# Minibinder design against a BlaI/MecI/CopY family regulator

The target was a BlaI/MecI/CopY family transcriptional regulator from Dielma fastidiosa.

Target sequence: MTTIKRLPSAELNIMLVLWKTDKPVTAAYVMNQLKESQQKQLAITSVLTLLTRLSEKGFVEIDKSAKANLYSVLISEAEYSSLESKSVLEKFYGNSLTSLVSSLVNDEAISKQDINDLRDYLNNLHEED

Starting minibinder: QLNFDFTPDQIARVEKLVKVYAEEAPKGDEARLRAKIKKAYKKEAGDIPLDEVYVLIAFFAKKYNLSSDQTMNFILLVEYFANQ

All structures and binding effects were computed rather than measured, and they may be mistaken.

## Trial 1: A82D

Ala82, in the binder's helix 4, only grazed the target's Lys67. The predicted binding verdict on A82D was a large loss. The variant could not be placed reliably on the target, so its contacts were unknown. Aspartate might have been expected to pair with the lysine, but the site may have been too confined to accommodate a charged group.

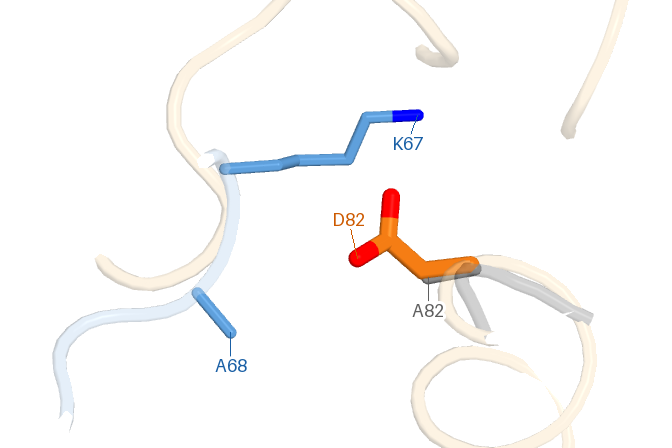
A82D overlaid on the earlier design's pose near target Lys67 and Ala68, with the old side chain gray, the new one orange and target residues blue. Only one of the repeated predictions is pictured each time, with dashes for its possible hydrogen bonds; a bond that most other predictions lack is treated as absent in the text.

## Trial 2: Q1S+L50A

The binder's terminal Gln1 brushed the target's Thr52 and Arg53. Leu50, in binder helix 3, made a backbone-to-backbone hydrogen bond with target Lys67 and rested against both it and Ala68. Once Q1S+L50A was introduced, the binder was predicted to bind more tightly, and this became the working design.

Ser1 lay loosely by target Thr52 and Glu56, while Ala50 kept the backbone bond and the Ala68 contact. The binder's Asp51 shifted a hydrogen bond from the side chain of target Asn69 to its backbone, and binder Leu76 lost contact with target Met31. A smaller residue at position 50 may have let the helix settle against the target loop, though neither substitution was tested alone.

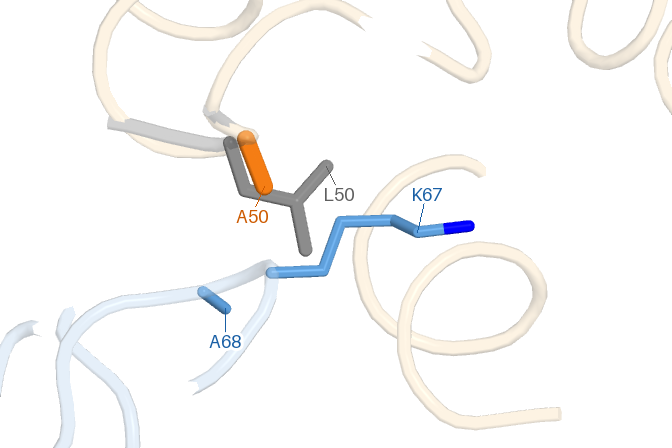
L50A beside target Lys67 and Ala68.

## Trial 3: D51Y+A58S

Both positions lay in binder helix 3. Asp51 sat against target Asn69 and hydrogen-bonded to its backbone and to Tyr71, while Ala58 barely reached target Ile44 and Thr45. Relative to the working design, D51Y+A58S made a far poorer predicted binder. No dependable pose emerged. Replacing a compact hydrogen-bond acceptor with a bulky ring was the likelier cause, but a contribution from Ser58 could not be excluded.

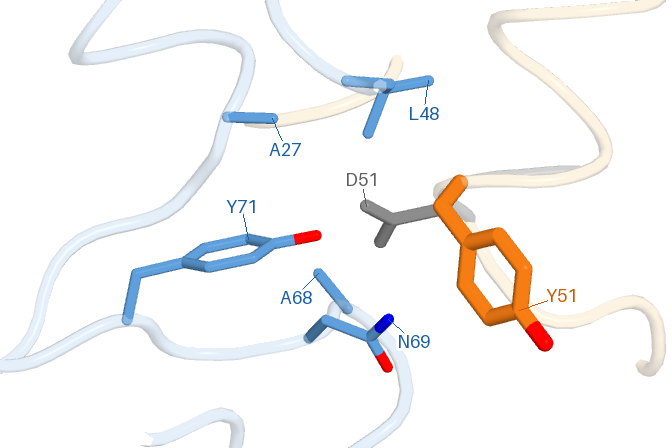
D51Y overlaid on the earlier design's pose near target Leu48, Asn69 and Tyr71.

## Trial 4: M72D

Met72, in binder helix 4, lay across the target's helical residues Met31, Asn32 and Lys35. For M72D, the computed verdict was much worse binding. The variant's position on the target was uncertain. A short, charged aspartate probably could not replace the long nonpolar chain that had covered this surface.

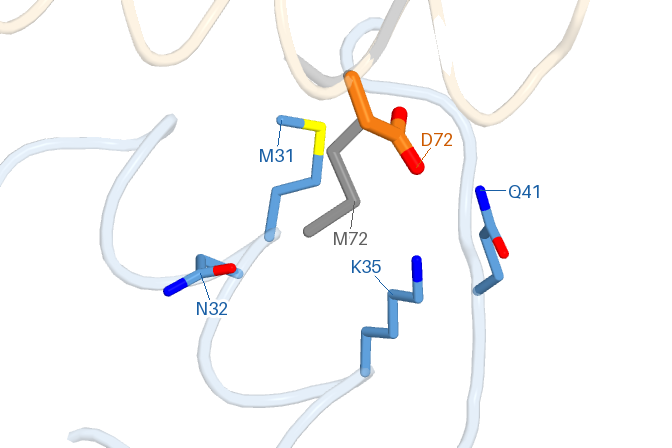
M72D overlaid on the earlier design's pose near target Met31, Asn32, Lys35 and Gln41.

## Trial 5: S68D

Ser68, in binder helix 4, made only glancing contact with the target's loop residue Gln41. With S68D in place, the modelled binding became tighter, and the substitution joined the working design. Asp68 touched Gln41 just as lightly, so the contacts did not explain the gain.

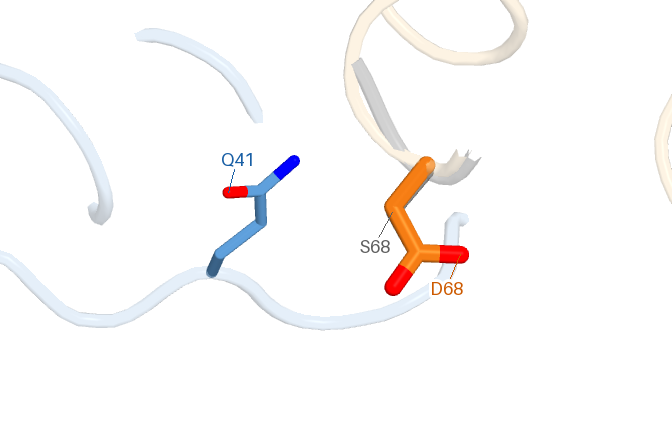
S68D beside target Gln41.

## Trial 6: D51I

The binder's Asp51 nestled against target Leu48 and Asn69, with hydrogen bonds to the Asn69 backbone and to Tyr71. Compared with the working design, D51I gave a far weaker predicted binder. It had no trustworthy pose. Isoleucine is close to aspartate in size, but its side chain cannot form hydrogen bonds. Together with the tyrosine variant, this suggested that the site depended on the carboxylate's polar interactions.

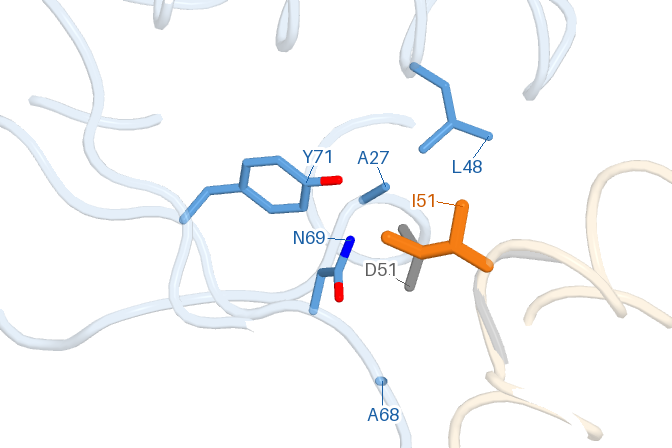
D51I overlaid on the earlier design's pose near target Leu48, Asn69 and Tyr71.

## Trial 7: Y54F

Tyr54, in binder helix 3, leaned on target Ala28 and Ile44. The verdict on Y54F was that predicted binding held about steady, and the working design kept tyrosine. Phe54 made the same contacts, suggesting that the ring did the work on this nonpolar patch and the hydroxyl added little.

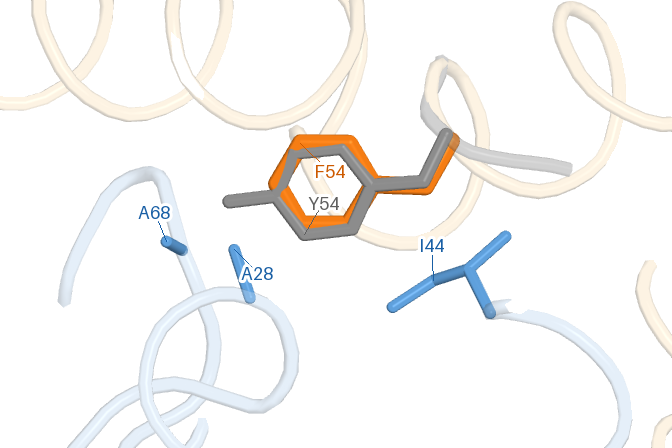
Y54F with target Ala28, Ile44 and Ala68.

## Trial 8: L76Y+N83A

In binder helix 4, Leu76 fitted against target Ala28 and Asn32, and Asn83 skimmed target Thr26 and Ala68. After L76Y+N83A was introduced, the expected binding was much weaker. No reliable arrangement of the complex was found. Tyrosine may have been too large for the space against the target helix, although its effect could not be separated from that of Ala83.

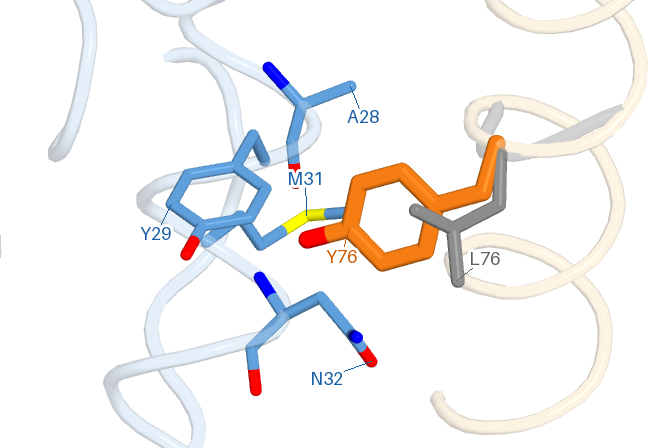
L76Y overlaid on the earlier design's pose near target Ala28, Tyr29, Met31 and Asn32.

## Trial 9: A50R

The binder's Ala50 hydrogen-bonded backbone to backbone with target Lys67 and touched Ala68. Against the working design, A50R made a poorer predicted binder.

Arg50 kept both interactions, but its neighbors shifted. Binder Asp51 returned from the backbone of target Asn69 to its side chain, and binder Val55 lost target Thr45. Binder Met72 traded target Asn32 for Gln41, while binder Leu76 regained target Met31. The Asp51 arrangement matched that seen with Leu50, hinting that larger residues here altered how the helix sat. A positive charge near target Lys67 may also have been unfavorable.

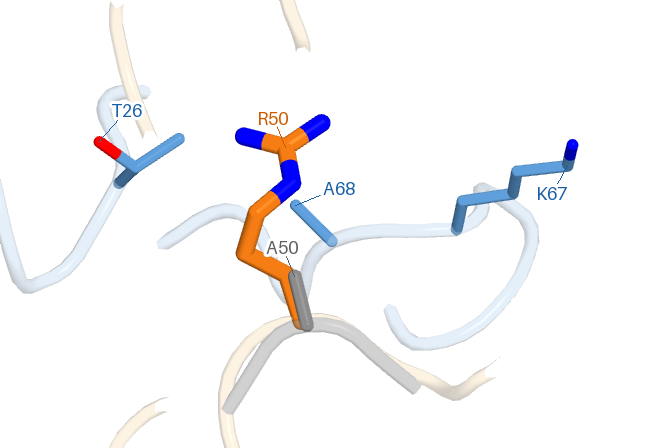
A50R with target Thr26, Lys67 and Ala68.

## Trial 10: M72L+I75P

In binder helix 4, Met72 covered target Met31, Asn32 and Lys35, and Ile75 pressed against target Met31 and Ile44. The computed verdict on M72L+I75P was a severe drop in binding. The variant could not be positioned with confidence. Proline lacks the backbone NH that a helix needs and probably distorted this one, so the trial said little about leucine at position 72.

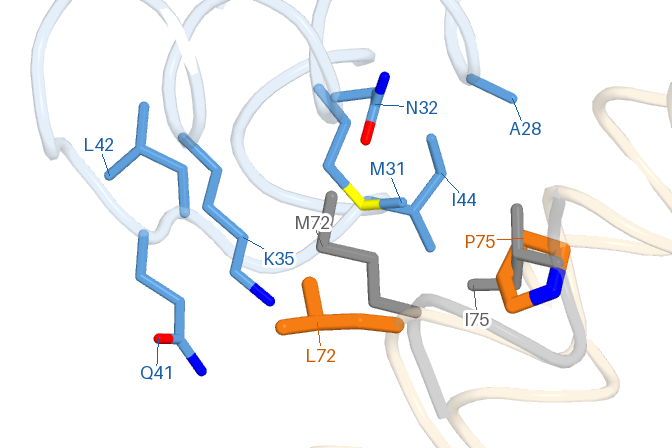
M72L+I75P among target residues including Met31, Asn32, Lys35 and Ile44.

## Trial 11: E79D

Glu79, in binder helix 4, hydrogen-bonded to target Thr26 and lay against both it and Ala28. Once E79D was made, the design became a tighter predicted binder, and the substitution was carried forward.

Asp79 preserved those interactions with a shorter side chain. Binder Leu76 now reached target Met31, and binder Ala82 made firmer contact with target Lys67. The shorter acid may have drawn the helix closer while keeping its hydrogen bond.

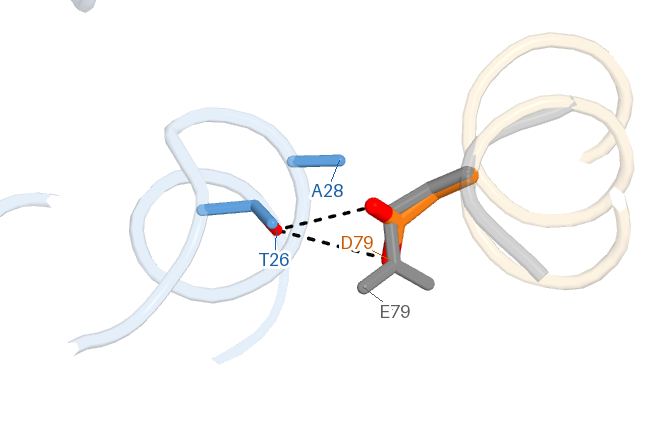
E79D beside target Thr26 and Ala28.

## Trial 12: I48M+F60Y

Neither Ile48, in a binder loop, nor Phe60, in binder helix 3, had lasting contact with the target. Relative to the working design, I48M+F60Y gave a roughly equivalent predicted binder and was not kept. Met48 just reached target Lys67 and Tyr60 stayed clear, so both were probably too peripheral to matter much.

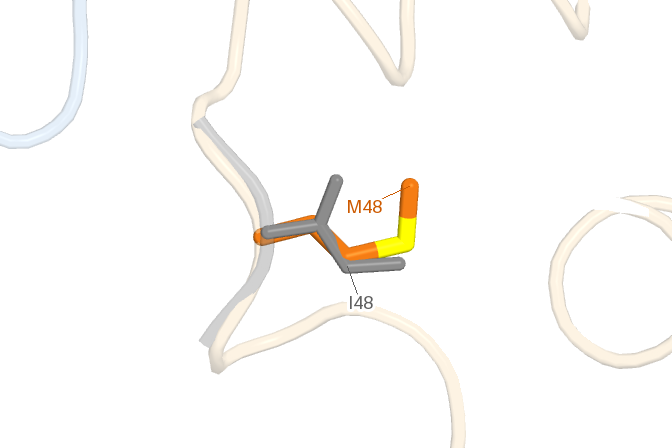
I48M, with no target residue close enough to be drawn.

## Trial 13: M72D

This substitution was retried on a working design that now included S68D and E79D, with binder Met72 still spanning target Met31, Asn32 and Lys35. The predicted verdict on M72D was far worse binding.

This time a pose was available. Asp72 kept contact with target Met31 and hydrogen-bonded to Gln41, but no longer covered Asn32 or Lys35. Binder Ala82 also lost its hold on target Lys67. The new hydrogen bond apparently did not make up for the lost packing.

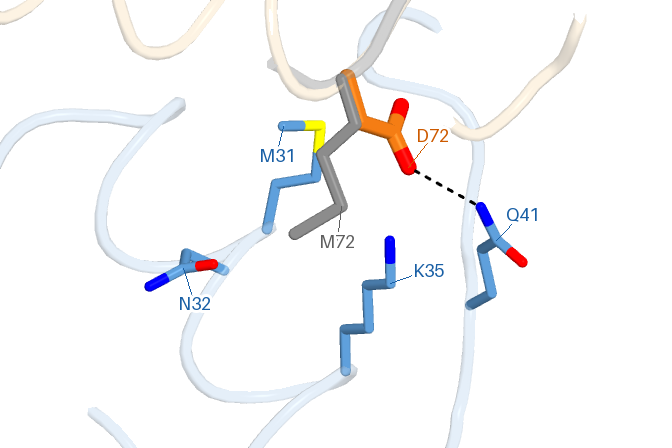
M72D with target Met31, Asn32, Lys35 and Gln41.

## Trial 14: F4M+A82T

Phe4, in a binder loop, had no persistent target contact, and binder Ala82 rested against target Lys67. With F4M+A82T introduced, modelled binding was neither clearly tighter nor weaker, and the working design stood. Met4 remained off the interface, and Thr82 kept the lysine contact. Position 82 thus seemed to accept a small neutral residue, so the earlier trouble with aspartate may have come from its charge.

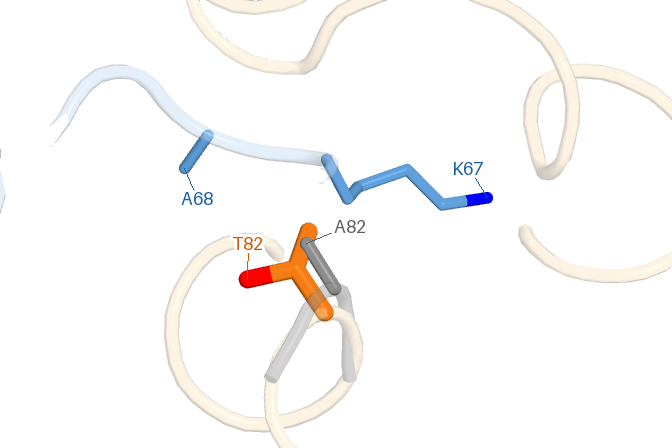
A82T beside target Lys67 and Ala68.

## Trial 15: F4L+I75F

The binder's Phe4 lay away from the interface, while its Ile75 sat against target Met31 and Ile44. Compared with the working design, F4L+I75F made a much poorer predicted binder.

Leu4 made no lasting target contact, and Phe75 touched the same residues as isoleucine had. However, binder Asp69 lost its hydrogen bond to target Gln41, and binder Met72 exchanged target Lys35 for Ala28. Binder Asp51 also switched from the backbone of target Asn69 to its side chain. The larger ring may have pushed helix 4 out of place, though an effect of Leu4 on the binder's fold remained possible.

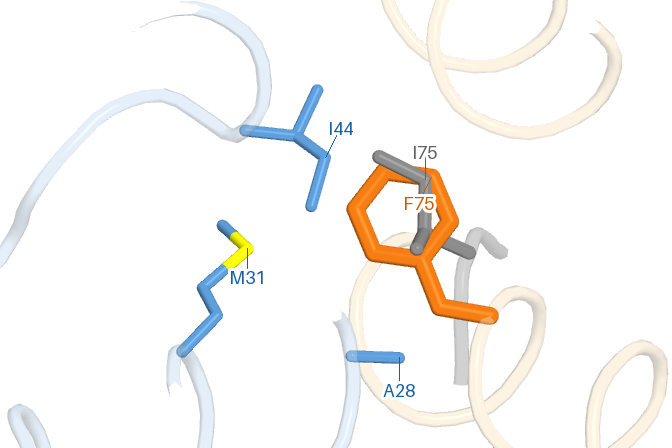
I75F with target Ala28, Met31 and Ile44.

## Trial 16: I48M+M72D

The binder's Ile48 had no stable target contact, and its Met72 lay over target Met31, Asn32 and Lys35. For I48M+M72D, the computed verdict was a large decline in binding.

Met48 grazed target Lys67. Asp72 touched target Met31, hydrogen-bonded to Gln41 and formed a salt bridge with Lys35, while binder Val55 lost target Thr45. M72D alone had produced a similar drop, making it the probable cause. Even a salt bridge seemed unable to replace methionine's packing.

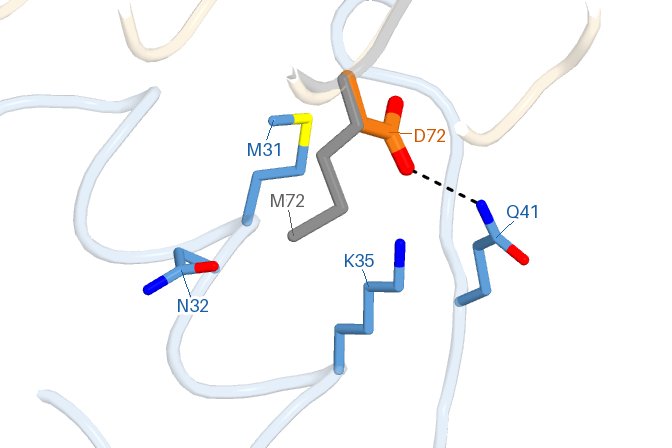
M72D among target Met31, Asn32, Lys35 and Gln41.

## The best design

The best design carried Q1S+L50A+S68D+E79D. It was predicted to bind far better than the starting design, with a confidently modelled interface.

Final sequence: SLNFDFTPDQIARVEKLVKVYAEEAPKGDEARLRAKIKKAYKKEAGDIPADEVYVLIAFFAKKYNLSDDQTMNFILLVDYFANQ

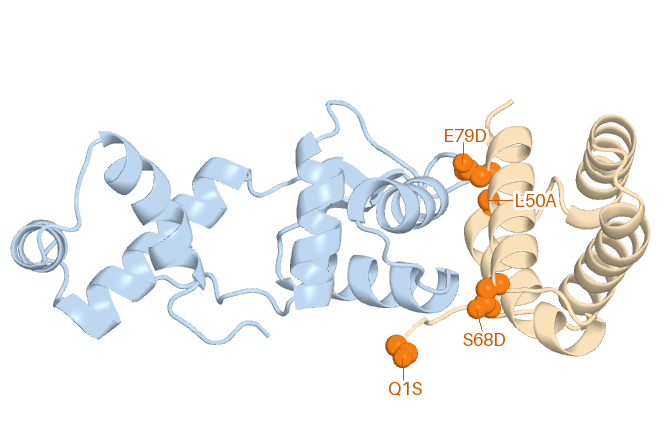
The whole final complex, with the target pale blue, the binder pale orange and the side chains that differ from the start as orange spheres.

## What the target favored

The predictions favored a nonpolar center supplied by binder helices 3 and 4. It comprised an aromatic ring at position 54 over target Ala28 and Ile44, with Met72, Ile75 and Leu76 around target Met31. Binder Leu2 and Val55 added contacts near target Thr45 and Leu48, but were never varied.

Around that center, the predictions favored short acids on the binder: Asp51 for target Asn69 and Tyr71, Asp79 for target Thr26, and Asp68 for reasons that stayed unclear. The untested binder Asp69 paired with target Lys35 and Gln41. Beside target Lys67, small neutral residues suited binder positions 50 and 82.

The substitutions to avoid, on these predictions, were aspartate at binder position 72 or 82, arginine at 50, and loss of the acid at 51. Proline at 75 and aromatic rings at 75 or 76 also looked unfavorable, although each was tried only alongside another substitution.